The target is a bacterial protein containing a thiamine-binding protein domain, and the sequence used here may cover just one domain of it.

Target sequence: MSIIVSTHYHVSGVKNDNDVRKALQALYDIFASGGLGQATFEITDHEYARLVVKHKDDVIPSVPAMNEALAKAGNYEIVQ

Its site combines a helical face, neighbouring strands and the loops beside them. The binder is a 66-residue minibinder.

Starting sequence: DEIEKEIEKYLIKYLKKNYDEYKIIIKKPNFPIYVARSSKRKELVMIDMKNPEARLEFLKELLEQQ

The two are predicted to dock like this:
């Protein structure tokens, strides 16, 4: 009886739609193999974009894994 | 096959309800990845999963939690 929850992160380097596309494509393998579910970026007028991950509450997102994938796609990093 | 078509049906329903537009970016291995956008966000909508039943359940729950 798990439920879907949202976990939020601040991400440096994601400034426009192209950055969002690259970052989301890089995260695909983490989400597919880890069973996380859904990711959304919100570009704000702040220094950091907001990454929202929707996942089952019994599946814990791995920040190290996500950062490894993001770094391969560009100068993107979860900064908490 | 049948479950993959069912998954796509619910995914498109979710995308149309929540976003202005969407497109398929990656079609692997049996599940396409959609990128959708609205006025302020872009969302990767895909799931997992070597288990298509869990993917379908996740999508149904997303729709129900709205």
């Amino acid at each position: 009886m798990s439920i879907i929850v949202s976990t939020h992160y601040h991400v440096s380097g994601v400034k426009n739609d192209n950055d969002v596309r690259k970052a989301l494509q890089a995260l695909y393998d983490i989400f597919a193999s880890g069973g996380l579910g859904q990711a959304t970026f919100e570009i704000t007028d702040h220094e950091y974009a907001r990454l929202v991950v929707k996942h089952k509450d019994d599946v814990i997102p791995s920040v190290p894994a996500m950062n490894e994938a993001l770094a391969k796609a560009g100068n993107y990093e979860i900064v908490q | 096959d049948e479950i993959e078509k069912e998954i796509e049906k619910y995914l498109i329903k979710y995308l149309k309800k929540n976003y202005d537009e969407y497109k398929i970016i990656i079609k692997k291995p049996n599940f396409p990845i959609y990128v959708a956008r609205s006025s302020k966000r872009k969302e990767l909508v895909m799931i997992d999963m070597k288990n298509p039943e869990a993917r379908l359940e996740f999508l149904k729950e997303l729709l129900e939690q709205q």

The target's helical face runs from Asp17 to Ser33, and a loop leads from there into a strand spanning Gln38 to Glu42. Target Ile4 and Lys54 to Lys56 also belong to the site. All structures and outcomes here come from prediction, and none has been measured. Each candidate is made from the best design so far, the incumbent, and compared with it. Mutations are always in the binder, and the residues they contact are the target's.

The first candidate carries Leu62→Phe and Gln65→Ala, replacing two residues of the binder's second helix that rest on target Ile4. It ranks far lower than the start. No reliable binding arrangement emerges, so there are no new contacts to interpret, and neither mutation can be blamed alone.

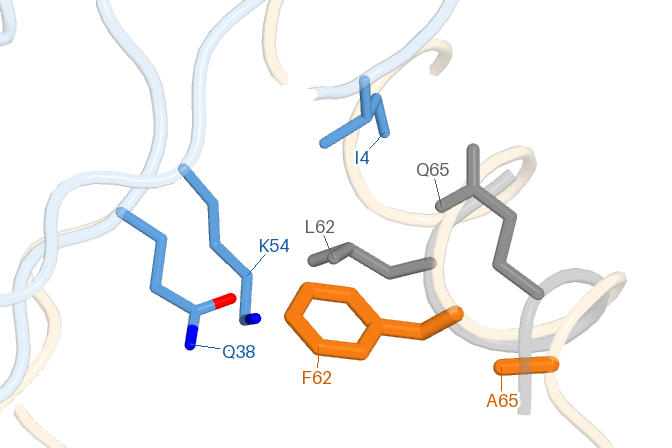
Leu62→Phe and Gln65→Ala are laid onto the earlier pose near target Ile4, with old side chains gray, new ones orange and target residues blue. Here and below, any dashes link polar atoms that lie close in one sampled model; the text goes by what most predictions agree on, which may be fewer bonds.

Val45→Ser and Asp48→Gln alter the binder's third strand, where the valine has no lasting contact and the aspartate grazes target Phe31 and Ala32. The pair ranks higher and becomes the incumbent. Ser45 hydrogen-bonds to target Thr40, while Gln48 lies against Leu27, Tyr28 and Gly37 to Ala39, pairing its backbone with Gly37. Both the added hydrogen bonds and the removal of a charge beside nonpolar residues may help.

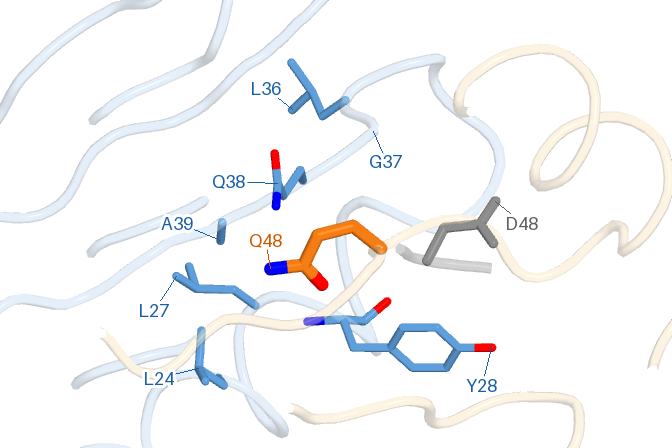
Asp48→Gln is shown among target Leu27, Tyr28 and Gly37, with the old binder laid onto the new pose.

Asn30→Trp enlarges a loop residue that only brushes target Tyr28. It is predicted to be tolerated, and the incumbent stays. The tryptophan reaches target Arg21 and hydrogen-bonds to Gln25, showing that extra contact need not improve a design.

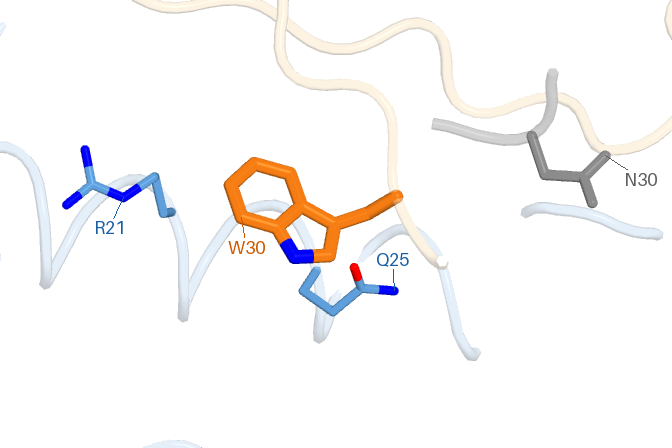
Asn30→Trp appears beside target Arg21 and Gln25, with the old binder laid onto the new pose.

Next come Tyr34→Arg, Leu44→Gly and Leu62→Asp. Tyr34, in the second strand, hydrogen-bonds to target Gln38; Leu44 touches Asp17 and Val20 and pairs with the Phe41 backbone; Leu62 meets Ile4 and Lys54. The candidate ranks about level and is set aside. The binder shifts, with Arg34 forming a salt bridge to target Asp17 and Asp62 another to Lys54, perhaps offsetting the packing that glycine gives up.

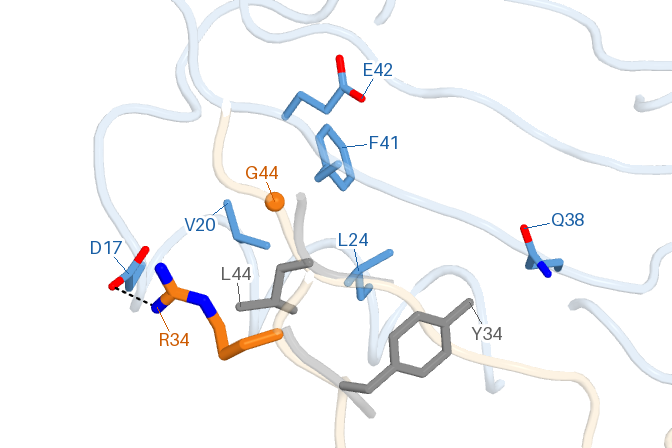
Leu44→Gly and Tyr34→Arg are shown with target Asp17, Val20, Gln38 and Phe41.

Glu61→Asp shortens a second-helix side chain that forms a salt bridge with target Lys56. The modelled interaction is essentially unchanged, and glutamate stays. Aspartate instead contacts target Met1 and the Ser2 backbone, suggesting that the bridge is replaceable.

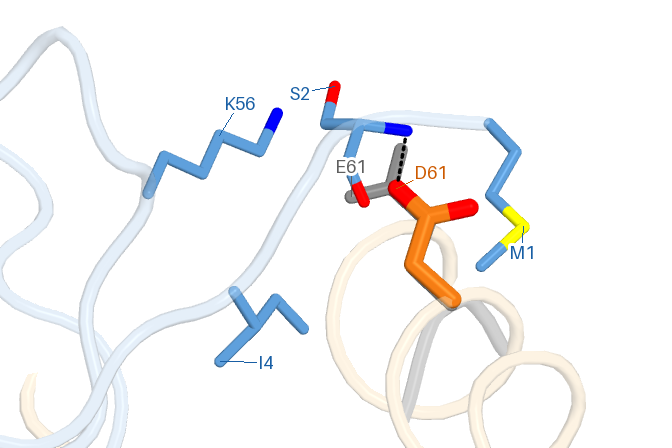
Glu61→Asp is drawn with target Met1, Ser2 and Lys56.

Leu44→Ile and Gln48→Ala revisit the strand positions facing target Val20 and Tyr28, while Arg55→Leu replaces a helix residue that skims Tyr28. This candidate outperforms the incumbent in silico, and all three mutations carry forward. Ile44 adds target Leu24, Ala48 fits against Tyr28, Phe31 and Ala32, and Leu55 makes no persistent contact. Binder Met46 now reaches target Leu27 and Phe31, so the small alanine may let the strand settle closer.

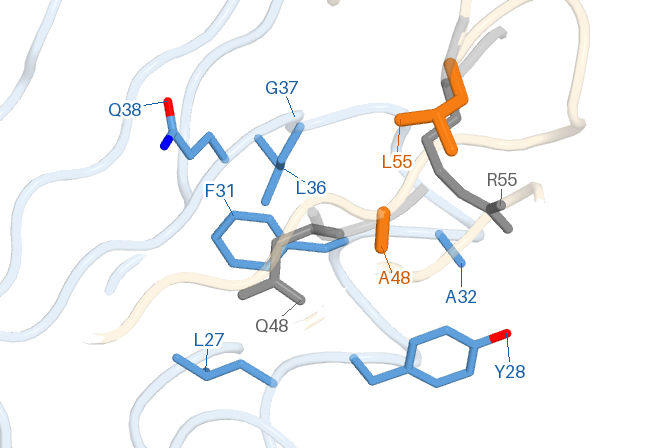
Gln48→Ala and Arg55→Leu appear with target Tyr28, Phe31 and Ala32.

Tyr14→Phe, Glu43→Met and Lys50→Pro follow. Tyr14, in the first helix, grazes target Gln38 and Lys54; Glu43 rests on Thr40 near the like-charged Glu42; loop residue Lys50 touches Ser33 and bonds to the Ala32 backbone. The ranking hardly moves, and none is kept. Met43 lies on target Thr40 and Glu42, and Pro50 on Ala32 and Gly35. Relief of charge repulsion may balance the lost backbone bond.

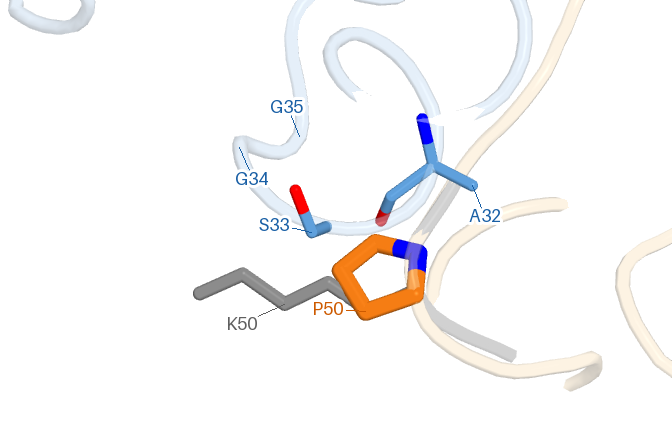
Lys50→Pro is shown beside target Ala32 to Gly35.

Phe58→Leu removes a second-helix ring lying against target Ile4, Gly37, Gln38 and Lys54. The modelled interaction gets much weaker. Leucine retains only Ile4 and Gly37, which suggests that this surface needs the breadth of the ring as well as its hydrophobicity.

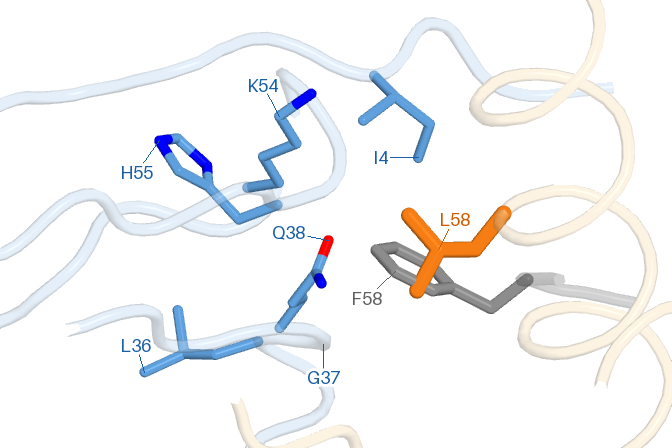
Phe58→Leu is drawn among target Ile4, Gly37, Gln38 and Lys54.

Lys40→Gly changes a loop residue with no regular target partner. It scores far above the incumbent and replaces it. Glycine has no partner either, but binder Tyr14, Ile25 and Asn30 gain contacts with target Gln38, Arg21 and Tyr28, respectively. Glycine allows backbone angles that other residues resist, so it may ease the turn into the third strand.

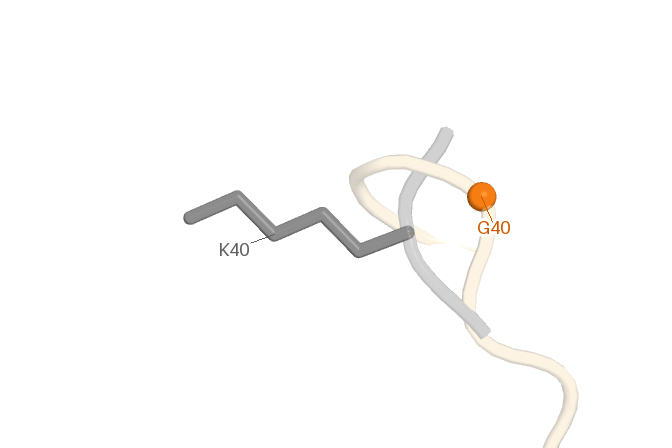
Lys40→Gly is shown with no target residue close enough to draw.

Lys13→Leu, in the first helix, also alters a residue without a lasting contact. It ranks lower. Leucine gains no partner, while binder Ala48 loses target Phe31 and binder Met49 loses Gly35. Any effect appears to be indirect.

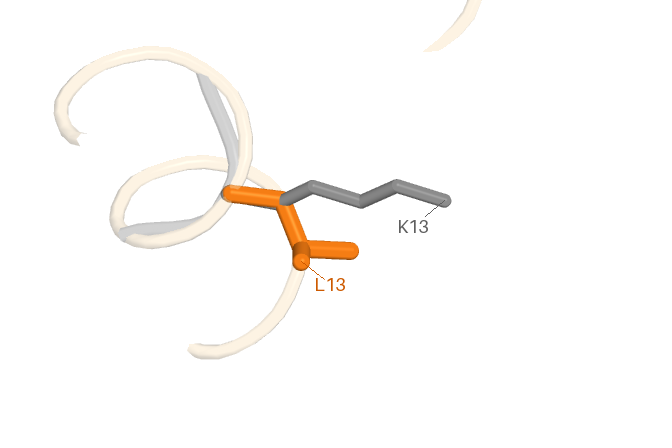
Lys13→Leu appears with no target residue in drawing range.

Ser45→Phe, Leu62→Val and Gln65→Ile replace the serine bonded to target Thr40 and two residues on Ile4, of which Gln65 also bonds to its backbone. The combination is predicted to be highly damaging. Phe45 covers target Gln38 and Thr40, Val62 keeps Ile4, and Ile65 disengages. Losing the hydrogen bonds is a plausible cause.

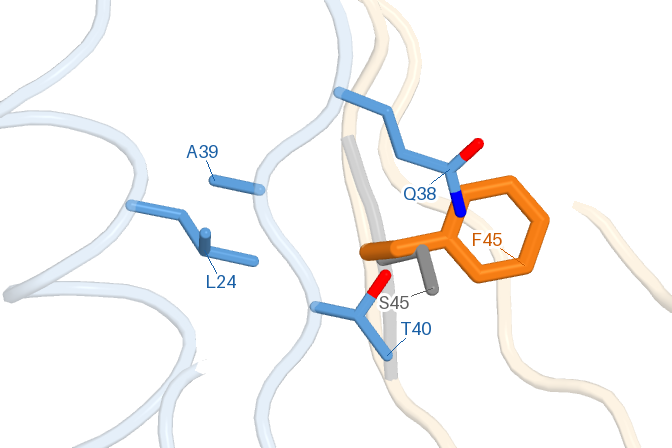
Ser45→Phe is shown over target Gln38, Ala39 and Thr40.

Lys42→Tyr and Glu43→His change third-strand neighbours, one salt-bridged to target Asp17 and the other resting on Thr40. They score far below the incumbent. His43 touches target Thr40 and Glu42, but Tyr42 makes only glancing contact, so the missing salt bridge may be responsible.

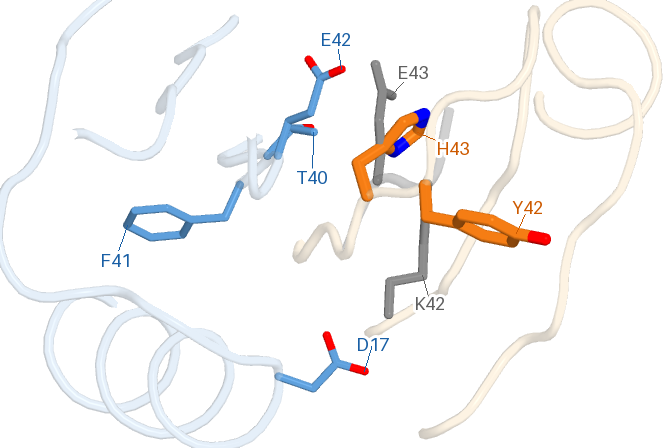
Lys42→Tyr and Glu43→His are drawn with target Asp17, Thr40 and Glu42.

In the second strand, Phe31→Met and Tyr34→Glu replace a ring lying on target Gln25 and Tyr28 and another bonded to Gln38. The candidate badly underperforms in silico. Met31 keeps only Tyr28, Glu34 has no stable partner, and binder Asn30 loses its bond to target Tyr28. Either ring could be helping to position this strand.

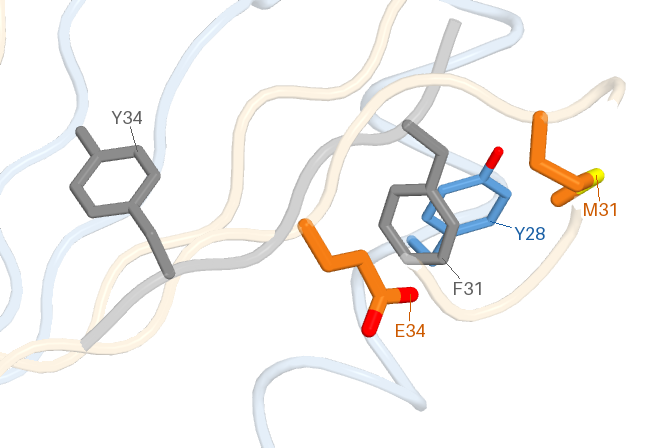
Phe31→Met and Tyr34→Glu appear with target Tyr28, the old binder laid onto the new pose.

Phe31→Val changes the same ring on target Gln25 and Tyr28, now alongside Lys50→Asp at the backbone link to Ala32. The modelled interaction gets weaker. Asp50 preserves that link, but Val31, like methionine, misses Gln25, hinting that the aromatic side chain suits this position better.

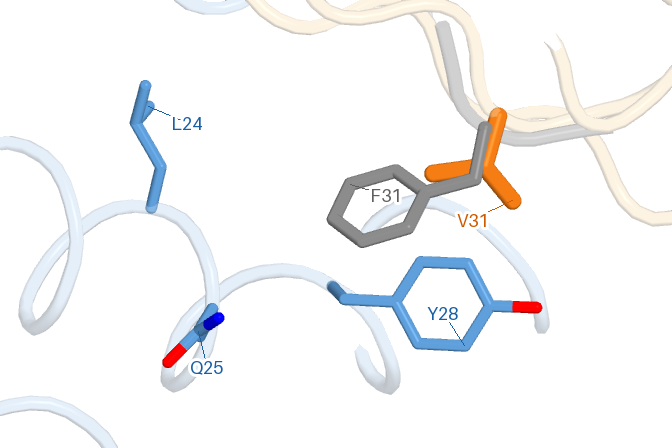
Phe31→Val is shown near target Leu24, Gln25 and Tyr28.

Another candidate combines Tyr34→Arg, Met46→Val and Ala48→Leu. Tyr34 bonds to target Gln38, Met46 spans Leu24, Leu27, Tyr28, Phe31 and Ala39, and Ala48 meets Tyr28 and Phe31. It ranks far lower. Arg34 finds no steady partner, and Val46 packs only against target Leu24, although Leu48 spreads widely. Bulk at position 48 apparently cannot replace methionine's reach, though the mutations are not tested separately.

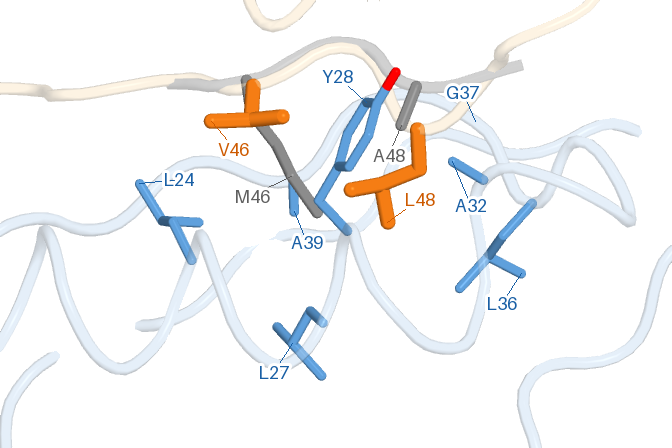
Met46→Val and Ala48→Leu are drawn with target Leu24, Leu27, Tyr28 and Ala39.

Tyr14→Glu and Ser45→Ile replace residues hydrogen-bonded to target Gln38 and Thr40, respectively. The pair is predicted to be very damaging. Glu14 merely grazes target Lys54, and Ile45 covers Gln38 and Thr40 without bonding. As with phenylalanine, a larger nonpolar group at position 45 may suit these polar partners poorly.

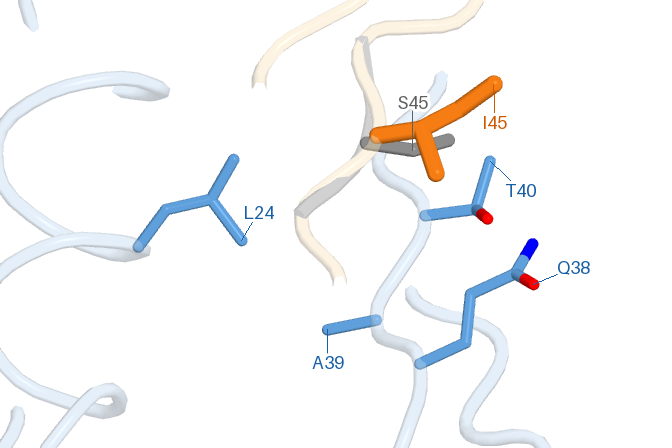
Ser45→Ile appears beside target Gln38, Ala39 and Thr40.

Phe31→Val and Phe58→Val exchange the rings on target Gln25 and Tyr28 and on Ile4 and Gly37. The result scores far below the incumbent. Val31 holds only Tyr28 and Val58 scarcely reaches Ile4, consistent with the earlier replacements of these rings.

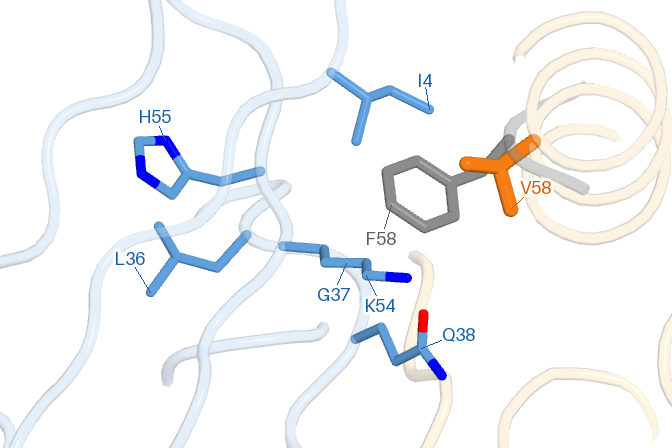
Phe58→Val is shown with target Ile4, Gly37 and Lys54.

Ile26→Thr and Pro32→Ile alter first- and second-strand residues that lack stable target contacts. The pair is predicted to be advantageous and is kept. Neither new residue engages the target, but binder Ser45 gains hydrogen bonds to target Gln38 and the Ala39 backbone, and binder Tyr14 switches from Gln38 to Lys54. Replacing proline may make the sheet more regular. Binder Phe31 loses target Gln25 here too, so that contact alone is unlikely to explain the ring's value.

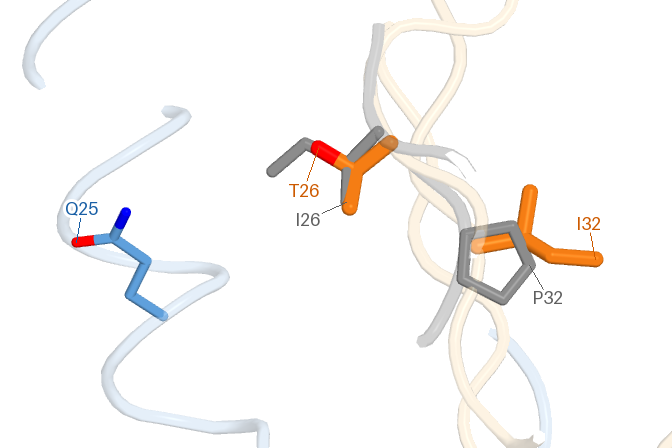
Ile26→Thr and Pro32→Ile are drawn with target Gln25.

This design is the best overall, ranking far higher than the start with a confidently predicted interface. It carries Ile26→Thr, Pro32→Ile, Lys40→Gly, Leu44→Ile, Val45→Ser, Asp48→Ala and Arg55→Leu.

Final sequence: DEIEKEIEKYLIKYLKKNYDEYKIITKKPNFIIYVARSSGRKEISMIAMKNPEALLEFLKELLEQQ

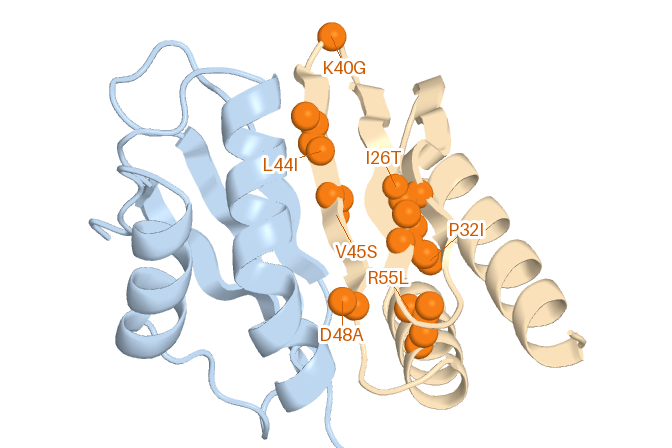
The whole complex shows the target in pale blue and the binder in pale orange, with side chains that differ from the start as orange spheres.

The predictions favor a binder whose third strand pairs its backbone with target Phe41, Ala39 and Gly37 through positions 44, 46 and 48. Along it, they favor isoleucine at 44, a small hydrogen-bonding serine at 45, a long methionine at 46 reaching the target helix, and a compact alanine at 48. Around that core, they favor aromatic rings at 58, against target Ile4 and Gly37, and at 31, against target Tyr28, with lysine at 42 for target Asp17 and glutamine at 65 for the target's Ile4 backbone. Away from the interface, they prefer glycine at 40, and threonine at 26 together with isoleucine at 32.

The changes to avoid are shrinking positions 31, 46 or 58, placing nonpolar bulk at 45, removing the charge at 42 and putting leucine at 13. Among these preferences, only those at 13, 40 and 58 rest on single mutations, while the others are inferred from combinations.